Researcher: The target is a bacterial IclR family transcriptional regulator.

Target sequence: MATRATKTTPATKPASKTPKLKKAEGDAQSSFERMLGLLDLFTPSMPVRPALDLVNYLGTSRSTSYRYIKALHAAGLIEAVANGRYVLGPRIVEFDRQIRMSDPLYKGGGKVLPPLVALTGHSALLCALSSDTVMCVREELAPGSPAVLFSRGQRRPLFAGAASKVILPYVPPHRLRSIFQQHQRAIALAGLGTDWQSFRDTLSAIRRDGYVMSQGEFNPGVFGISAPVFNAAGLVVGSIGIAGSQERLDRKKMPAYCEAVVAAARQLSEALADEGGDLINPPRAFGSVSARNSGP

Starting minibinder: MSYQEGMSEKMIEFKQKLDKILQKSAERQGKPFKPAKNYGPVLDSDDLSPPGEVFWAYLEEHVENDPELDEDTKEEIEKLIEEYRK

Predicted complex (target, then binder):
């Protein structure tokens, strides 16, 4: 990224040369993508949006914008509230309910996470590989713990915390190189190496260990221990682990915690293999690198 | 672990200011607005703990590498990051 290499020196260009917004081409398909992309305007920090924000995002005529808004509202994907404002609609909740009832990873987590919490005394979490990120699928809170640091629906980069780092060795090499090139500083700060060779060596070690510990690299004061979860084909689909306060971490129990996490990951992976014929919507991300694609 | 309610409010404020910068940039360029949460998964968190240096480096690298941002916008965002990184 040579942003500094191109000093387009805005002072040198004729500003009057930027005529009108070009709008004819890219057209109907772009408009459908924009309509669906409108859902991304609703975030935890900005959960309520006035109609004008939606219109400006769509970037079309007012009448066309309201037609799109009406369609999303009719589909239950957004909901009108007072004073011409909108929120995400109730259909989103209905979709989540269906997913919870049918996703083998979510359902298996319900059987595996509570015993892990009981055994270790720390909150547990189950994450899925999703594209080039990790998404939390399910969490189980330890008694008396604060709100979770990573909850269902949230995403993190593949190098942020134990739950993500433990998946990273199974990412295809060309994607690993791209990730490294774009995020060298973050990867180095995460303790994953300062050059390509040390990065690969670190990932090889994680793969051989079968688990990862993290100690505050992404969230200061928080530790994590995670192990990978595989489907019947041997492909990584996620991770399972524990997380908690470093102040409450009993270092004498660390080997037992690692064993418990690895055992929980194995138990879940076996449960997924037993239900292999029932996977309707297998979790997918990268073309995951299987254990057979060995690569120390 | 040192979660504090004030830090959660600061991160909400940061994300809202970032959205405004991105919205202004998209309007100047005649492009669809790309919300801050699409700048990477770290901005989709509930801010239950203060961000560490990996978070800030990830965000800075995302901004530096985004071909859709002009230099003025990148400078505004970097200034915002510096203000809230403290």

Modeller: Every structure and outcome here is a model's prediction, not a laboratory measurement.

Researcher: Which way does M1N+G52Y shift predicted affinity?

Modeller: Downward. The binder's Met1 packs on target Leu149, whereas asparagine finds no steady partner. Tyr52 lies against target residues 217 to 220 but gives up glycine's backbone hydrogen bond to Phe218, and binder Val54 and Phe55 leave that ring too. The bulky tyrosine may disturb a close fit.

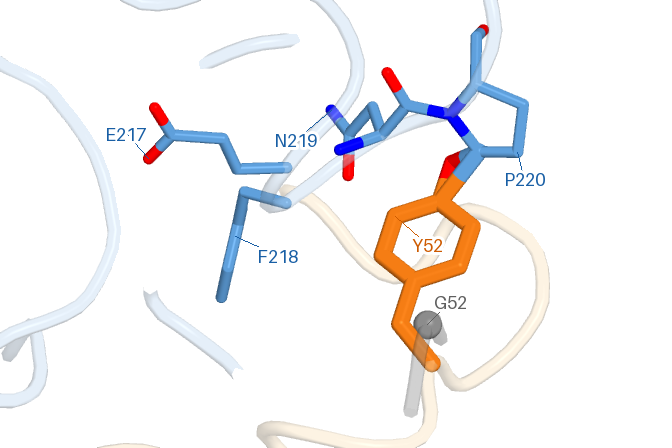
G52Y beside target Glu217 to Pro220, with the old side chain gray, the new orange and target residues blue. Only one of the repeated predictions is pictured each time, with dashes for its possible hydrogen bonds; some don't hold up in repeat predictions, and the text doesn't count them.

Researcher: If the baseline, still the starting design, acquires P35I+L48D+G52K+E61M, where does binding move?

Modeller: Far downward, most likely, with no reliable pose. In the baseline, Glu61 hydrogen-bonds to the target backbone at Arg185 and Ala186 and forms a salt bridge with Arg185. Methionine can do neither, but the other mutations may share the blame.

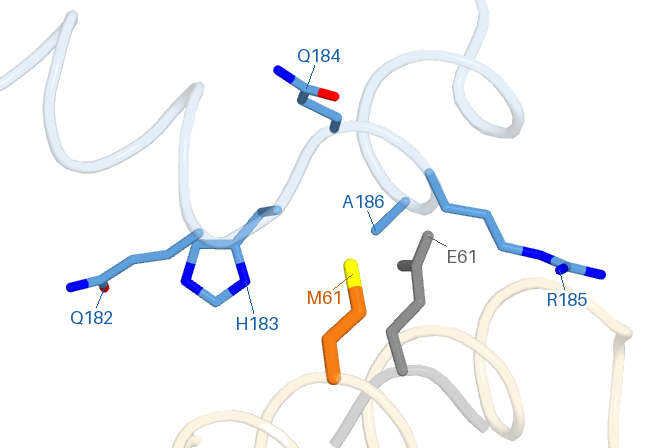
E61M beside target Gln182 to Ala186.

Researcher: Is the binder worse after F33L+P41E+E60Y+E64P?

Modeller: Yes, predicted to be much worse, and its placement becomes uncertain. Proline at 64 removes a salt bridge to target Arg185 and may break the binder's third helix. Glu41 also puts a charge where proline packed on target Thr133 and Arg155 to Pro157.

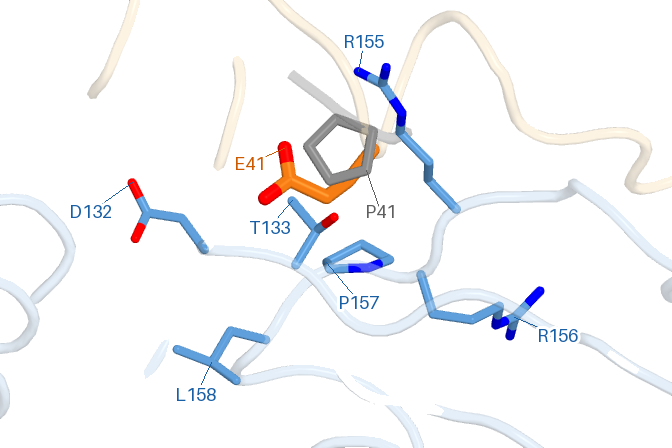
P41E beside target Thr133 and Arg155 to Leu158.

Researcher: Does N38R+Y58L improve or worsen binding?

Modeller: It is predicted to worsen it. Binder Arg38 finds no lasting contact. Leu58 keeps tyrosine's target partners, Pro157, Phe159 and His183, and adds Ala186, but binder Val42 loses target Phe218, and Asn65 its hydrogen bond to target Gln182. Perhaps an aromatic ring fills this hydrophobic patch better.

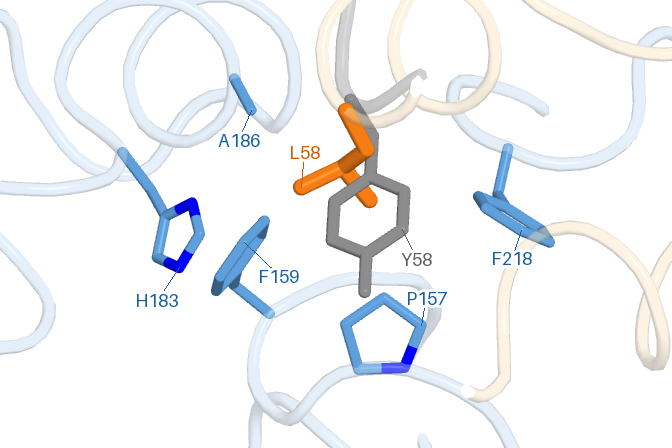
Y58L among target Pro157, Phe159, His183 and Ala186.

Researcher: Is the I12L+K37R mutant likely to gain or lose affinity?

Modeller: Likely neither. In the binder's first helix, Leu12 rests on target Ser45 as isoleucine did. Arg37 keeps lysine's positive charge and salt bridge to target Asp40, though not its packing. The baseline stays.

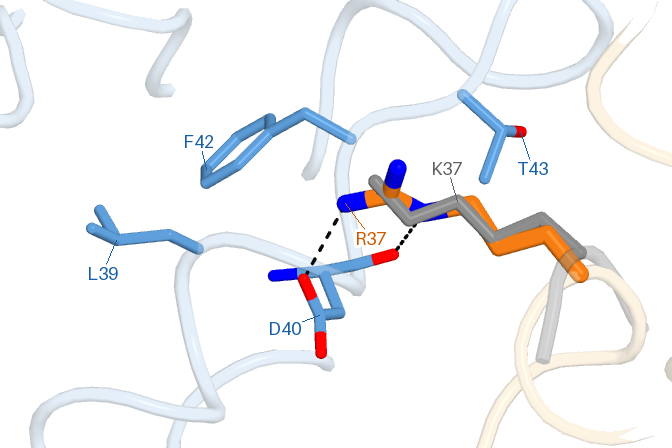
K37R near target Asp40 and Thr43.

Researcher: Predict the direction for G30R+G52S+A57V+E61R.

Modeller: Steeply downward; the model cannot settle on a pose. Arg61 would face target Arg185 with a like charge, and Val57 adds bulk where alanine fits against target Arg185 and Ala186. Both are plausible causes, as is losing Gly52.

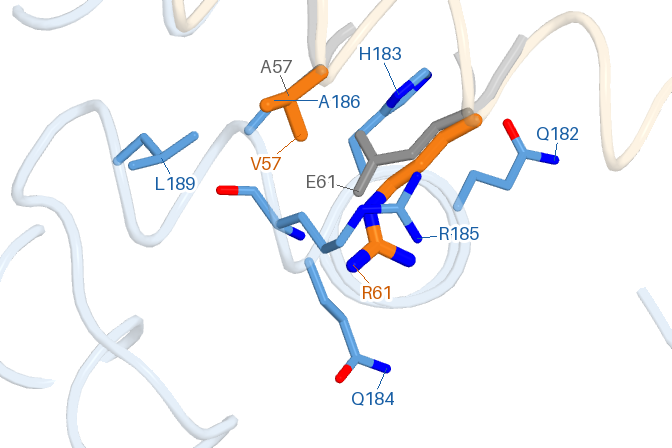
E61R and A57V laid onto the baseline pose, near target His183, Arg185 and Ala186.

Researcher: Suppose the baseline acquires D44W+E60G. What happens to binding?

Modeller: It probably stays flat, so neither mutation is kept. Like the aspartate before it, Trp44 only grazes target Gln154 and Arg155, while Glu60 had merely brushed target Arg185. Binder Pro41 and Val42 lose some packing at no evident cost.

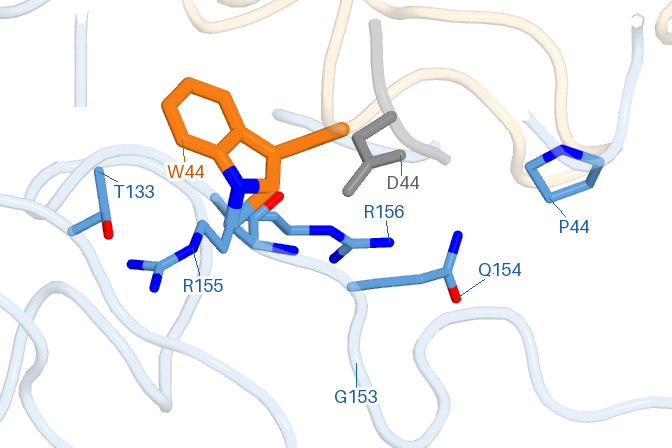
D44W near target Gln154, Arg155 and Arg156.

Researcher: Does V42L+P51Y+E61T+N65M make a worse binder?

Modeller: Yes, far worse in the prediction, and the pose shifts. Leu42 retains valine's packing, and position 51 remains marginal. But Thr61 only packs on target His183, without glutamate's hydrogen bonds or salt bridge, and Met65 loses the bond to target Gln182's backbone. The third helix seems to need these polar anchors.

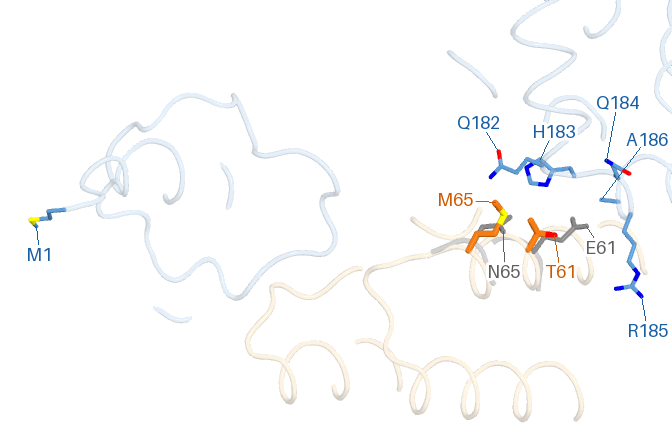
E61T and N65M beside target Gln182 to Ala186.

Researcher: Can you tell whether Y58E+E61D+E64R+D66E helps or hurts?

Modeller: It is expected to hurt. Glu58 reaches target Leu158's backbone but leaves His183 and brings charge to a hydrophobic patch. The shorter Asp61 holds its backbone bond to target Ala186, but neither it nor Arg64 forms a salt bridge with target Arg185. Binder position 66 stays off the interface.

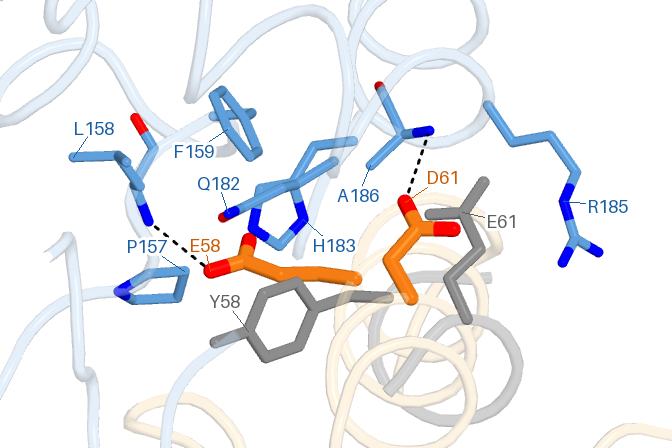
E61D and Y58E near target Pro157 to Phe159, His183, Arg185 and Ala186.

Researcher: Assess whether L48I+E60R gains or loses affinity.

Modeller: Affinity probably holds, and the baseline stands. In the binder's loop, Ile48 keeps leucine's hydrophobic contact with target Ala147 and adds Val148, while Asp47 gains a hydrogen bond to target Asn219. Arg60 has no steady partner. Extra contacts need not bring a predicted gain.

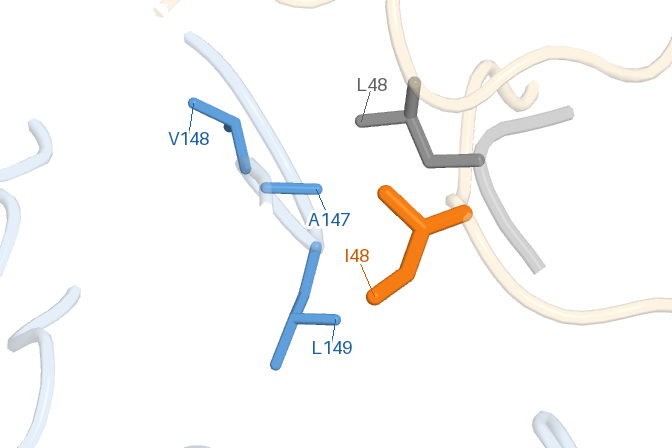
L48I beside target Ala147, Val148 and Leu149.

Researcher: In which direction does F33Y+P41G move affinity?

Modeller: Neither; it is likely unchanged, and the pair is not adopted. Tyr33 preserves the aromatic packing on target Leu41 and Tyr57. Gly41 gives up most of proline's contacts, which suggests they are dispensable and that losing them alone does not explain the earlier P41E mutant.

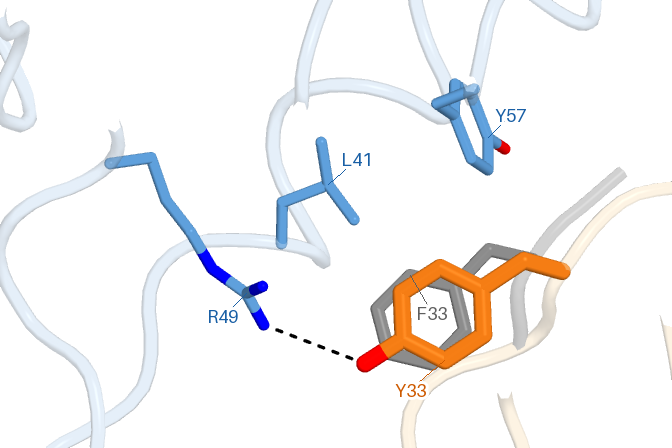
F33Y near target Leu41, Arg49 and Tyr57.

Researcher: And if the baseline acquires just Y58E+E61D?

Modeller: Binding most likely falls, so this pair costs something even without E64R and D66E. Glu58 again leaves target His183. Asp61 now forms a salt bridge with target Arg185 but lacks glutamate's hydrogen bonds, and binder Val54 loses target Phe218. Charge pairing apparently cannot make up for the altered fit.

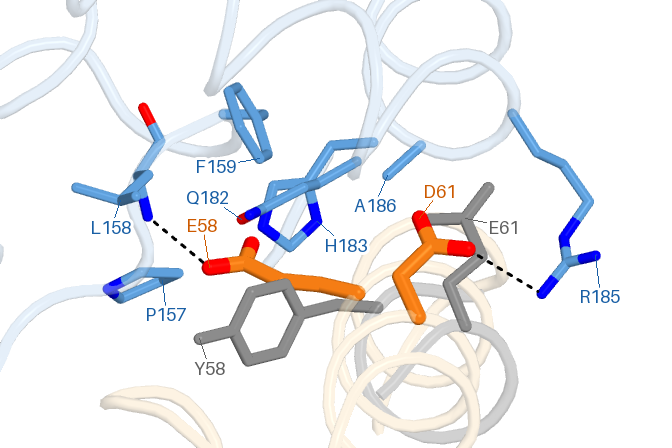
E61D and Y58E beside target Pro157 to Phe159 and Gln182 to Ala186.

Researcher: Is K37E+N38I+E53K+V54G worse than the baseline?

Modeller: Yes, predicted to be much worse, with no trustworthy pose. Val54 normally nestles among target Phe159, Leu189, Ala190, Glu217 and Phe218; glycine would leave that space empty and may loosen the helix. Glu37 could also repel target Asp40. These effects cannot be separated.

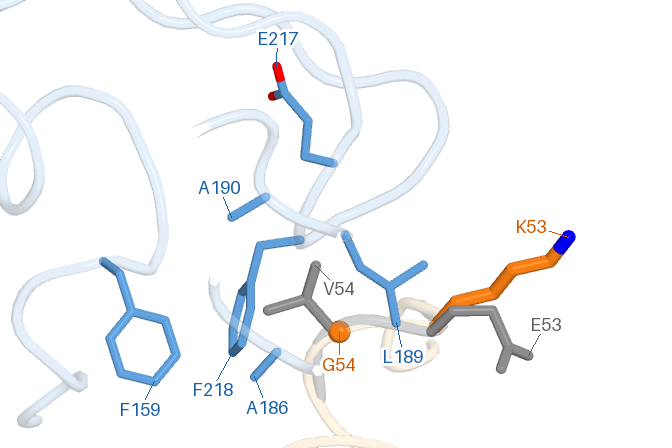
V54G and E53K laid onto the baseline pose, near target Phe159, Leu189, Ala190 and Phe218.

Researcher: Would Q16A+P41E+E61D+E71D improve binding or worsen it?

Modeller: The prediction worsens sharply, again without a dependable pose. Ala16 cannot make glutamine's hydrogen bond to target Ser45's backbone, and binder Glu71 had no steady contact to lose. P41E and E61D both appeared in earlier losing mutants, but neither is tested alone.

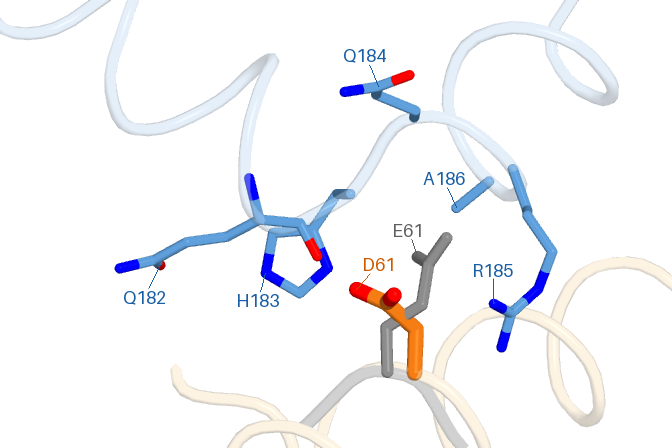
E61D laid onto the baseline pose, beside target Gln182 to Ala186.

Researcher: Is F33Y+N65H likely to gain or lose affinity?

Modeller: Likely to gain, and it becomes the baseline. His65 keeps asparagine's hydrogen bond to target Gln182's backbone and adds packing on that residue, though binder Glu61 loses its bond to target His183. Tyr33 still packs on target Leu41 and Tyr57. F33Y looked neutral alongside P41G, which hints at histidine without isolating it.

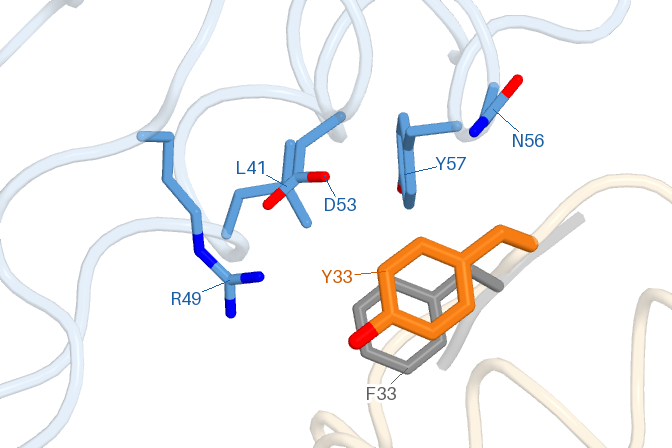
F33Y among target Leu41, Arg49, Asn56 and Tyr57.

Researcher: Predict how D19Q+E27K+R28K+K37R shifts affinity from this baseline.

Modeller: Upward, so these mutations are carried forward. Gln19 trades aspartate's salt bridge with target Arg49 for hydrogen bonds to target Thr43 and Leu41's backbone, and binder Gln23 now packs on that leucine. Lys27 only grazes target Asn56, Lys28 makes no steady contact, and Arg37 loses the salt bridge to target Asp40. Glutamine's longer reach and hydrogen-donating amide offer a plausible explanation, though the gain belongs to the set.

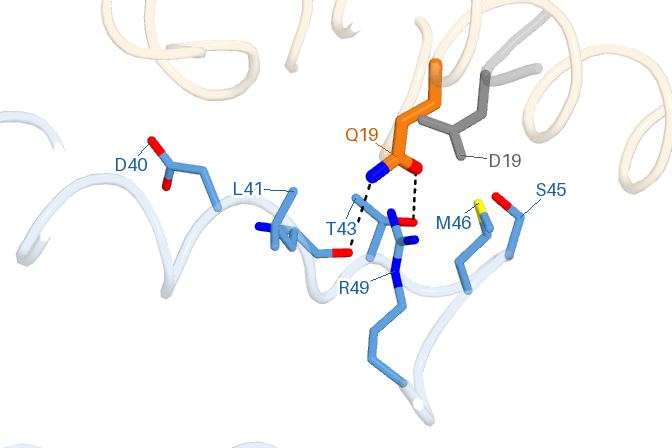
D19Q near target Leu41, Thr43, Met46 and Arg49.

Researcher: Which design is best overall?

Modeller: That last mutant, carrying D19Q+E27K+R28K+F33Y+K37R+N65H. It is predicted to bind far better than the start, with a confidently modelled interface.

Final sequence: MSYQEGMSEKMIEFKQKLQKILQKSAKKQGKPYKPARNYGPVLDSDDLSPPGEVFWAYLEEHVEHDPELDEDTKEEIEKLIEEYRK

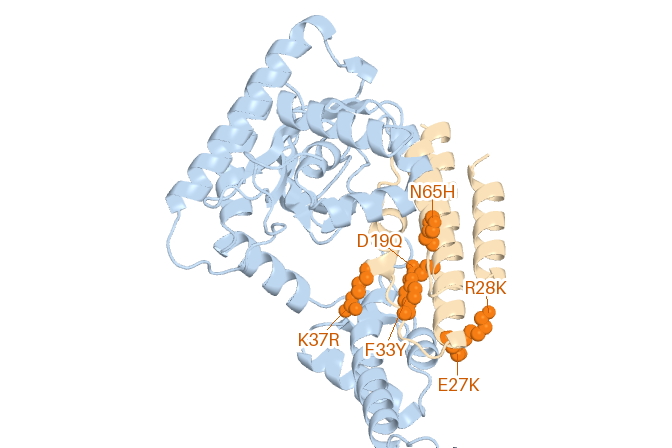
The final complex, with the target pale blue, the binder pale orange and side chains differing from the start as orange spheres.

Researcher: What does this target want from a binder?

Modeller: The predictions favor a hydrophobic face on the binder's third helix, with Val54, Phe55 and an aromatic Tyr58 covering the target patch around Pro157, Phe159 and Phe218. Small Gly52 and Ala57 sit close alongside. Beyond them, they favor full-length Glu61 bonding to the target backbone around Arg185, and histidine at 65 both bonding to and packing on target Gln182.

At the other contact area, they favor glutamines at binder positions 16 and 19 for hydrogen bonds along target Leu41 to Ser45, and an aromatic ring at 33 against target Leu41 and Tyr57. Binder positions 12, 37, 44, 48 and 60 tolerate the substitutions seen in neutral mutants.

They argue against replacing binder Gly52, Tyr58 or Glu61, emptying the space Val54 fills, putting glutamate at 41, or placing positive charge at 61 or 64 opposite target Arg185. Each of these comes from combined mutations, so the individual preferences remain inferences.